A binder for this site had to cover aromatic and aliphatic side chains on a set of β-strands while accommodating acidic and basic residues around them. The target was a lipocalin-like domain-containing protein from Saprospirales, and the starting design was an 88-residue minibinder. All structures and binding outcomes were computed, and none was measured.

Target sequence: MIMKYQLILLALIALSSCQKANDKNPMLYGKWQGTEWLIMDKPSDIDASQVHFEFKEEGAYSASFGSQNQSGIWRTDKDKLYTTETGKQEIMVKLLKVDAAVLEFEMNRGGQKEILKLAKQ

Starting binder sequence: SSPAEPILEALERMKRRADREGDEATGQRLIYLLSMLLAELEARVAAERGEGEEEFEEEEGEGLTEDERLVRRVRRVLREIRMSVPPI

Backbone model:
């Protein structure tokens, strides 16, 4: 009885592991530069133009912000963007808007809502 | 004389340590703590200016009160952290 359910559970896990969601929103492909950075819905003193992202079709991304650079892999699921910086754990941000010209995403850092707006380069 | 200054100095030490160690989780905690300190300092600055609100333009460091100097320091540290902790 218990062993039968364990085998069924293992099969369900294996099937789920083999399935890939449609995991890349093609509107994200390419290079993006920041235009505005809001903190708690208000303009901030951060120079958003120092922020650059590139999302590649094969699932790699790179980013720069100020003197920092990072790279890793990315995927999407509906209105969520997941990134995994090389050697780190996956994180999620909410995509508020993504079209051919504009990208906006929302994050919460230290209990502070932040919105980063970017334009396609 | 401001009790906020020792608190800010402790938070700045935490930031320097987090930067050396690459501790991004501490960066998130620092955003929270510095935002709370900033709100308190801004309320103190508003109270010092009295009931009527005067426009306070950014100036070079002369003529600023201790609380106004601390507000500037906290804002600078927050800006640095937000640019150094990955948003995605």
């Amino acid at each position: 009885m218990i062993m039968k359910y364990q085998l069924i559970l293992l099969a369900l896990i294996a099937l789920s592991s083999c399935q890939k969601a449609n995991d890349k929103n093609p509107m994200l492909y390419g290079k993006w530069q920041g235009t505005e950075w809001l903190i708690m819905d208000k303009p901030s003193d951060i120079d958003a133009s120092q922020v650059h992202f590139e999302f590649k079709e094969e699932g790699a991304y790179s980013a720069s912000f100020g003197s920092q650079n990072q790279s890793g892999i990315w995927r999407t699921d509906k209105d969520k963007l997941y990134t995994t910086e090389t050697g780190k754990q996956e994180i999620m941000v909410k995509l508020l808007k993504v079209d051919a010209a504009v990208l906006e995403f929302e994050m919460n850092r230290g209990g502070q809502k932040e919105i980063l707006k970017l334009a396609k380069q | 004389s401001s009790p906020a200054e020792p608190i800010l100095e402790a938070l700045e030490r935490m930031k320097r340590r987090a930067d050396r160690e690459g501790d991004e989780a501490t960066g998130q905690r620092l955003i929270y703590l510095l935002s709370m300190l900033l709100a308190e300092l801004e309320a103190r600055v508003a109270a010092e200016r009295g009931e009527g609100e005067e426009e306070f333009e950014e100036e070079e460091g002369e003529g600023l009160t201790e609380d106004e100097r601390l507000v500037r320091r906290v804002r600078r540290v927050l800006r640095e952290i937000r640019m150094s902790v990955p948003p995605i």

The starting design served as the initial baseline. The first candidate was E24D/I31F/R79G. In binder helix 2, Glu24 formed a salt bridge with target Lys88 near the like-charged Glu85, and Ile31 lay against target Arg109 and Gly110. In helix 3, Arg79 paired with target Asp45. The predicted verdict was strongly detrimental, and no reliable pose emerged. Losing the Arg79 ion pair or crowding position 31 could have contributed.

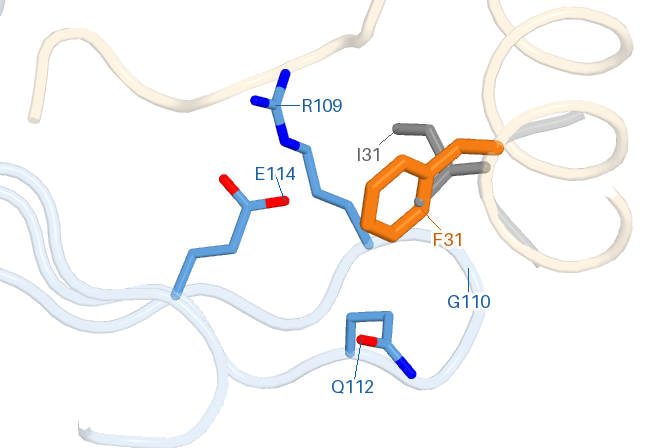
I31F, overlaid on the earlier pose near target Arg109, Gly110 and Gln112, with the old side chain gray, the new one orange and target residues blue. Only one of the repeated predictions is pictured each time, with dashes for its possible hydrogen bonds; the text goes by what most predictions agree on, which may be fewer bonds.

E24D/Y32G/M36P shortened the same acid and altered two more helix 2 residues: Tyr32, which rested on target Gly110, and Met36, which had no persistent partner. Predicted binding went up. Asp24 kept the salt bridge, Gly32 only grazed Gly110, and Pro36 made no lasting contact. In the binder's C-terminal tail, Val85, Pro87 and Ile88 gained packing against target Arg109, Phe53 and Tyr61, respectively. The tail may have seated better, although no single mutation could be credited. This candidate became the baseline.

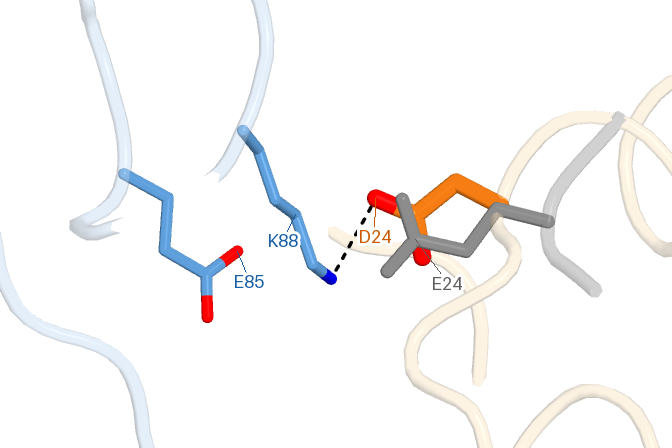
E24D beside target Glu85 and Lys88.

P86L/P87N replaced both tail prolines. Pro86 had touched target Phe65 and Gln70, and Pro87 had touched Phe53, Phe65 and Leu116. The result was modelled as a far looser binder than the baseline. Leu86 retained Phe65 and made a backbone hydrogen bond to Gln70, but Asn87 only brushed Gln70 and Ile91, and binder Ile88 lost target Tyr61. The prolines probably supplied both rigidity and a nonpolar surface suited to the aromatic rings.

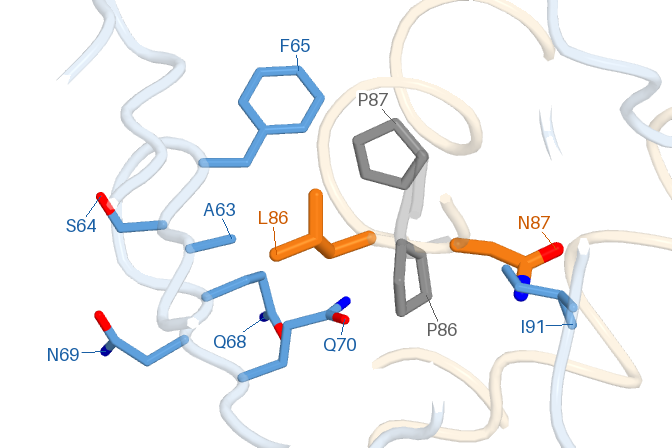
P86L and P87N near target Phe65, Gln70 and Ile91.

E58A/G61E/E68A changed two binder loop residues and one in helix 3, none in steady contact with the target. The computed effect was inconsequential. The replacements also stayed clear of the interface, and the baseline was retained.

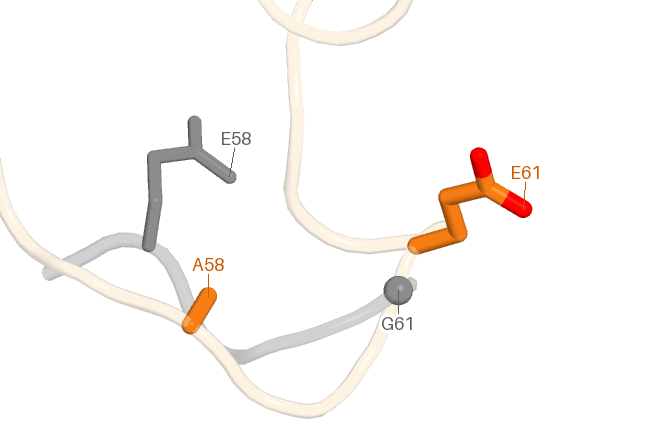
E58A and G61E, with no target residue close enough to draw.

D24K/Q28K/P86H altered Asp24, the partner of target Lys88, and Pro86, which lay on target Phe65 and Gln70. It also replaced helix 2 Gln28, which contacted target Arg109 and hydrogen-bonded to the Gly110 backbone. Predicted binding went down. Lys24 paired with Glu85 instead, Lys28 kept only the Arg109 contact, and His86 kept both neighbours while hydrogen-bonding to Gln70. The tail packing gained with E24D/Y32G/M36P disappeared, and binder Arg82 came close to target Arg109. Positive charge gathering around that arginine may have outweighed the new polar bonds.

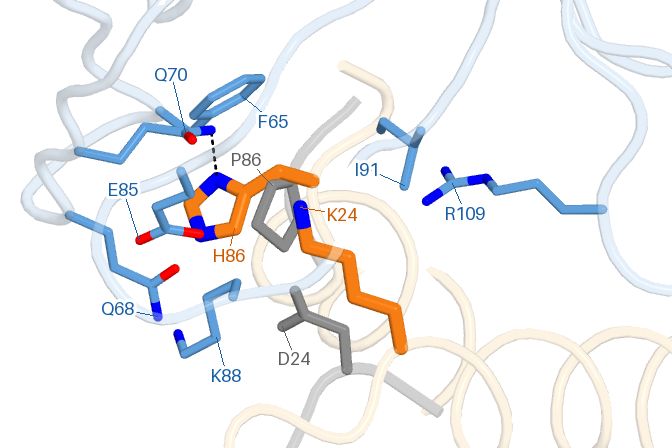
P86H and D24K with target Phe65, Gln70, Glu85 and Lys88.

G22Q/S35L/R79Y changed loop Gly22, which skimmed target Lys88; helix 2 Ser35, which lay against target Gln112; and Arg79, the partner of target Asp45. The candidate was predicted to bind far more weakly than the baseline and could not be placed reliably. Tyrosine cannot supply a countercharge for Asp45, which was one possible cause.

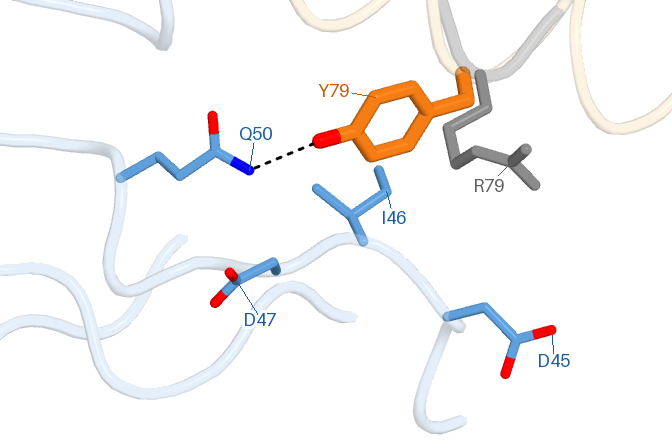
R79Y near target Asp45, Ile46 and Gln50.

I31E/S35A/R82W replaced Ile31 and Ser35, which met target Arg109 and Gln112, together with helix 3 Arg82. That arginine lay across target Ile39 and Ile46, paired with Glu114 and made a backbone hydrogen bond to Arg109. The prediction was strongly unfavorable, with no dependable complex. Arginine offers an aliphatic stem and a charged tip, a match for this mixed surface that tryptophan presumably could not reproduce.

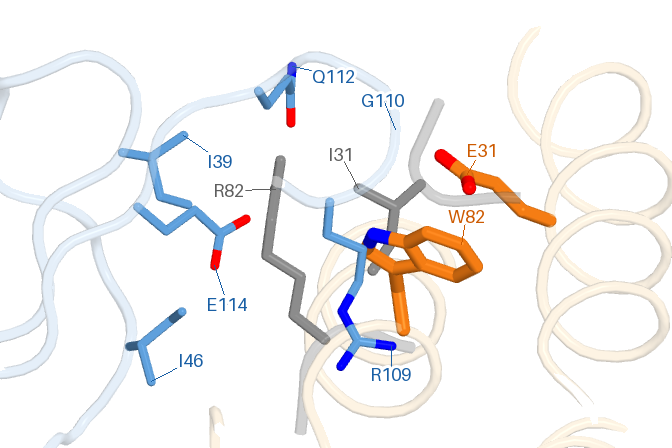
R82W and I31E among target Ile39, Ile46, Arg109 and Glu114.

Q28L/G61E replaced Gln28, with its contacts to target Arg109 and Gly110, and the non-contacting loop residue Gly61. Computed binding rose. Leu28 gave up the hydrogen bond but still lay against Arg109, and binder Pro87 gained target Trp37. Glu61 had no partner and had already appeared in a neutral candidate, so Q28L was the likelier contributor. Leucine may suit the aliphatic stem of Arg109 without adding charge. Both mutations entered the baseline.

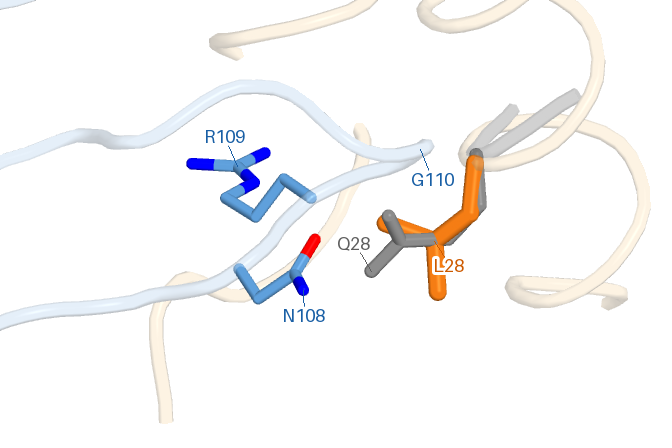
Q28L beside target Asn108, Arg109 and Gly110.

R79Y/R82E/I88L altered the arginines paired with target Asp45 and Glu114, along with terminal Ile88. This isoleucine nestled among target Phe53, Phe55, Tyr61, Thr83, Val93 and Phe105, with a backbone hydrogen bond to Thr83. The candidate was expected to bind much more loosely, and its pose was uncertain. Removing both salt bridges and placing an acid near Glu114 offered a plausible explanation, so the effect of Leu88 remained unresolved.

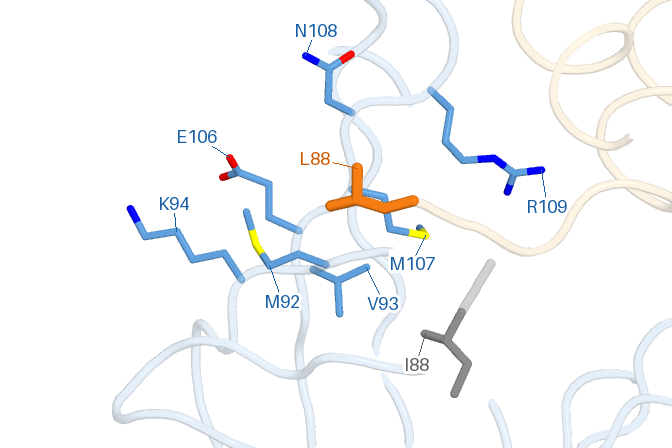
I88L, overlaid on the earlier pose, with target Val93, Met107 and Arg109.

D24S/M83Q/I88F changed Asp24, the partner of target Lys88; helix 3 Met83, which contacted target Trp37, Ile46, Gln50 and Phe65; and Ile88 in its pocket. The modelled effect was severely detrimental. Ser24 lost its partner, and Gln83 made only glancing contacts. Phe88 reached target Leu81 and Ile91 but lost Phe55 and Tyr61, while binder Pro86 shifted from target Phe65 and Gln70 to Gln68. A polar amide at 83 and a larger ring at 88 may both have disturbed the hydrophobic fit.

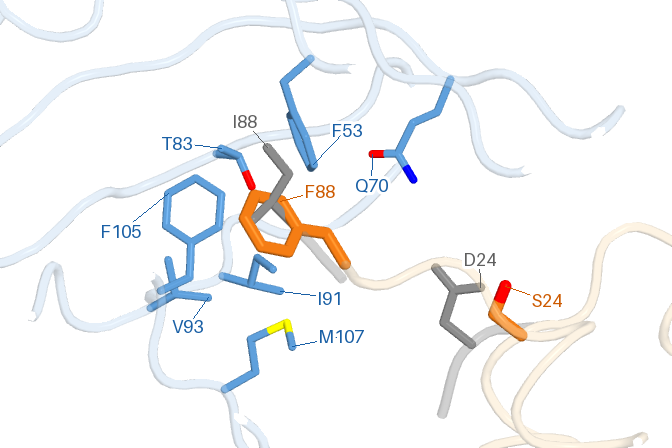
I88F and D24S, with target Phe53, Thr83, Val93 and Phe105.

P6A/F56I changed a binder helix 1 residue and a loop residue, neither with a stable target partner. Predicted binding was flat. Ala6 and Ile56 likewise remained off the interface, and neither was kept.

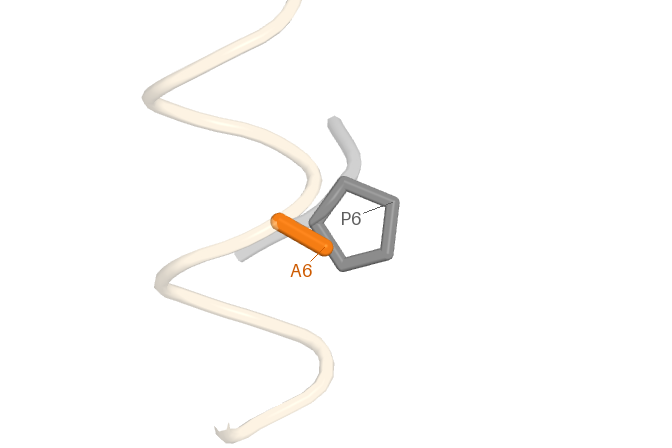
P6A, with no target residue within drawing range.

F56I/R76K combined the same loop mutation with one at helix 3 Arg76, which also lacked a steady contact. The candidate was modelled as binding about as tightly as the baseline, which stood. Lys76 preserved the charge and made no lasting contact either.

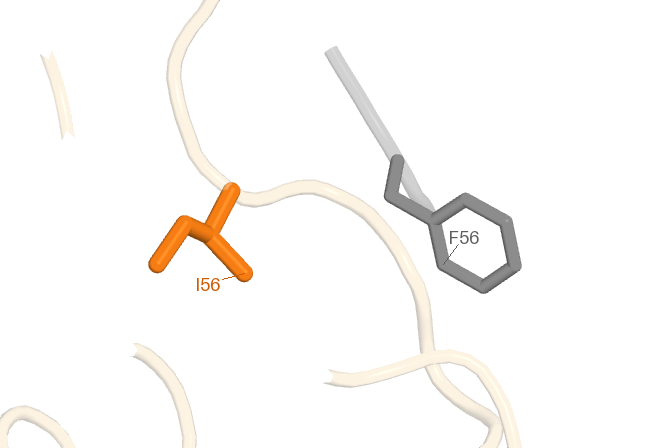
F56I, with no target residue near enough to show.

L28F/I81G/P87L replaced Leu28, which lay on target Arg109, and helix 3 Ile81, which grazed it. It also replaced Pro87, by then surrounded by target Trp37, Phe53, Phe65, Met107 and Leu116. The computed verdict was strongly detrimental, without a trustworthy pose. As with Asn87, losing the proline ring may have unsettled the tail, although glycine could also have weakened helix 3.

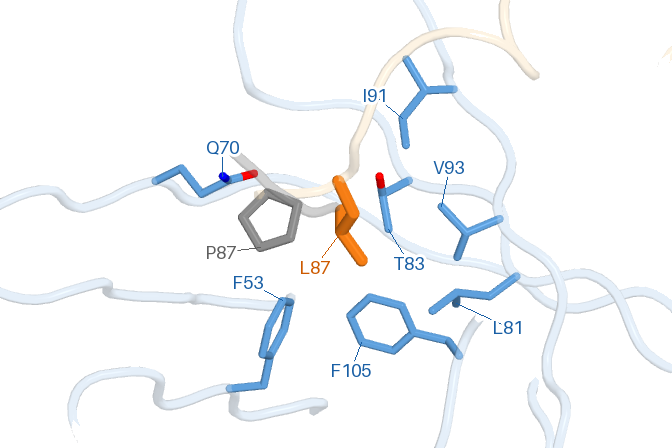
P87L near target Phe53, Gln70 and Phe105.

L28N/I31V/I88F changed Leu28 and Ile31, both against target Arg109, and the pocket residue Ile88. Predicted binding fell sharply, and no pose could be assigned with confidence. Reduced nonpolar cover over Arg109 and an oversized terminal side chain were both possible causes.

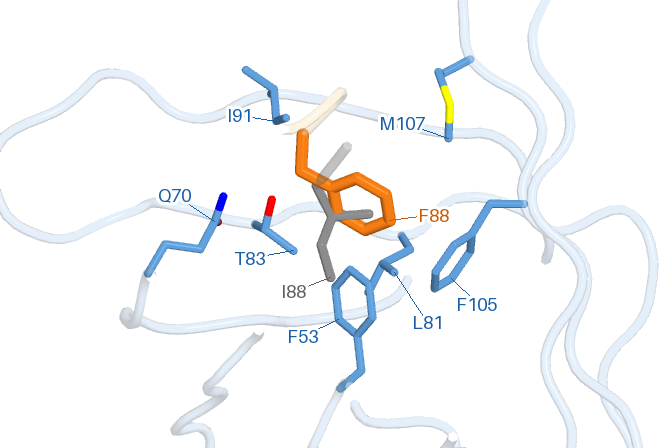
I88F among target Phe53, Leu81, Thr83 and Phe105.

R79F/I81L/P86E altered Arg79, paired with target Asp45; Ile81, at the edge of target Arg109; and Pro86, on target Phe65 and Gln70. The candidate was predicted to be a far looser binder, with no well-defined placement. It removed an ion pair and put a carboxylate where a proline had met an aromatic ring, either of which could have been costly.

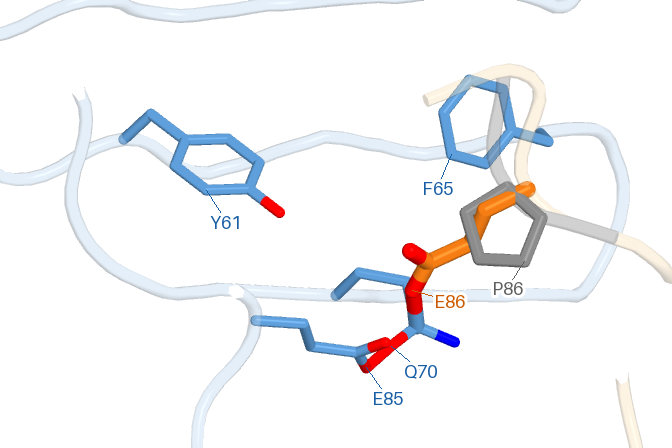
P86E near target Tyr61, Phe65, Gln70 and Glu85.

I7E/R49T/D67N changed one residue in each binder helix, none of which steadily touched the target. The predicted verdict was beneficial. The new residues also lay outside the interface, while binder Ile31 gained packing against target Gly110 and Gln112. Any effect was presumably indirect, as the contacts did not show how these mutations acted. All three were carried forward.

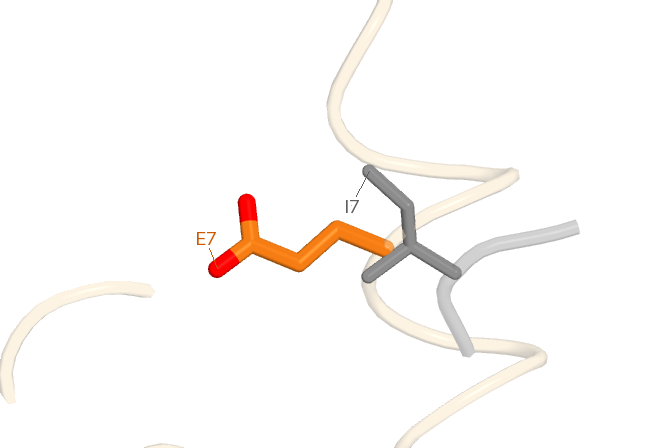
I7E, with no target residue close enough to appear.

This last baseline was the best design overall, combining I7E/E24D/Q28L/Y32G/M36P/R49T/G61E/D67N. It had a confidently modelled interface and was predicted to bind far better than the starting design.

Final binder sequence: SSPAEPELEALERMKRRADREGDDATGLRLIGLLSPLLAELEARVAAETGEGEEEFEEEEEEGLTENERLVRRVRRVLREIRMSVPPI

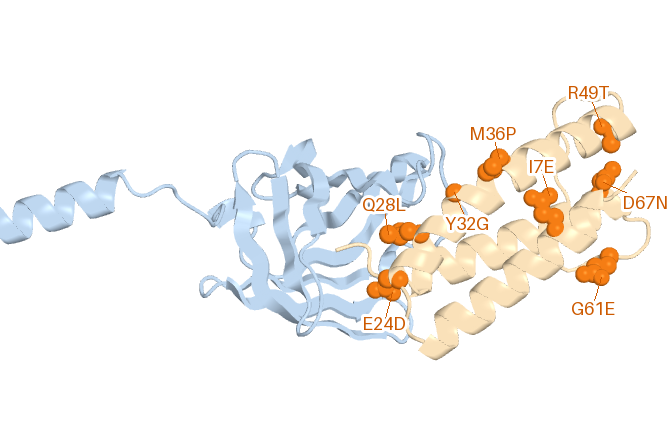
The final complex, with the target pale blue, the binder pale orange and side chains differing from the start shown as orange spheres.

The predictions favored a compact, nonpolar binder tail on the target's strands: Pro86 against Phe65 and Gln70, Pro87 against Trp37, Phe53 and Phe65, and Ile88 in the pocket lined by Phe55, Tyr61, Val93 and Phe105. Binder Met83 extended this hydrophobic surface. At the rim, they favored arginines at binder positions 79 and 82 for target Asp45 and Glu114, an acid at 24 for target Lys88, and aliphatic side chains at 28 and 31 over target Arg109.

Every candidate that replaced either arginine, a tail proline, Ile31, Met83 or Ile88 fared worse, as did the one that placed a lysine beside target Arg109. Because all mutations were made in combination, these preferences remained inferences. On that evidence, the predictions argued against uncharged or acidic residues at 79 and 82, polar residues at 83 and 87, and aromatic bulk at 88, while the non-contacting positions offered more room for change.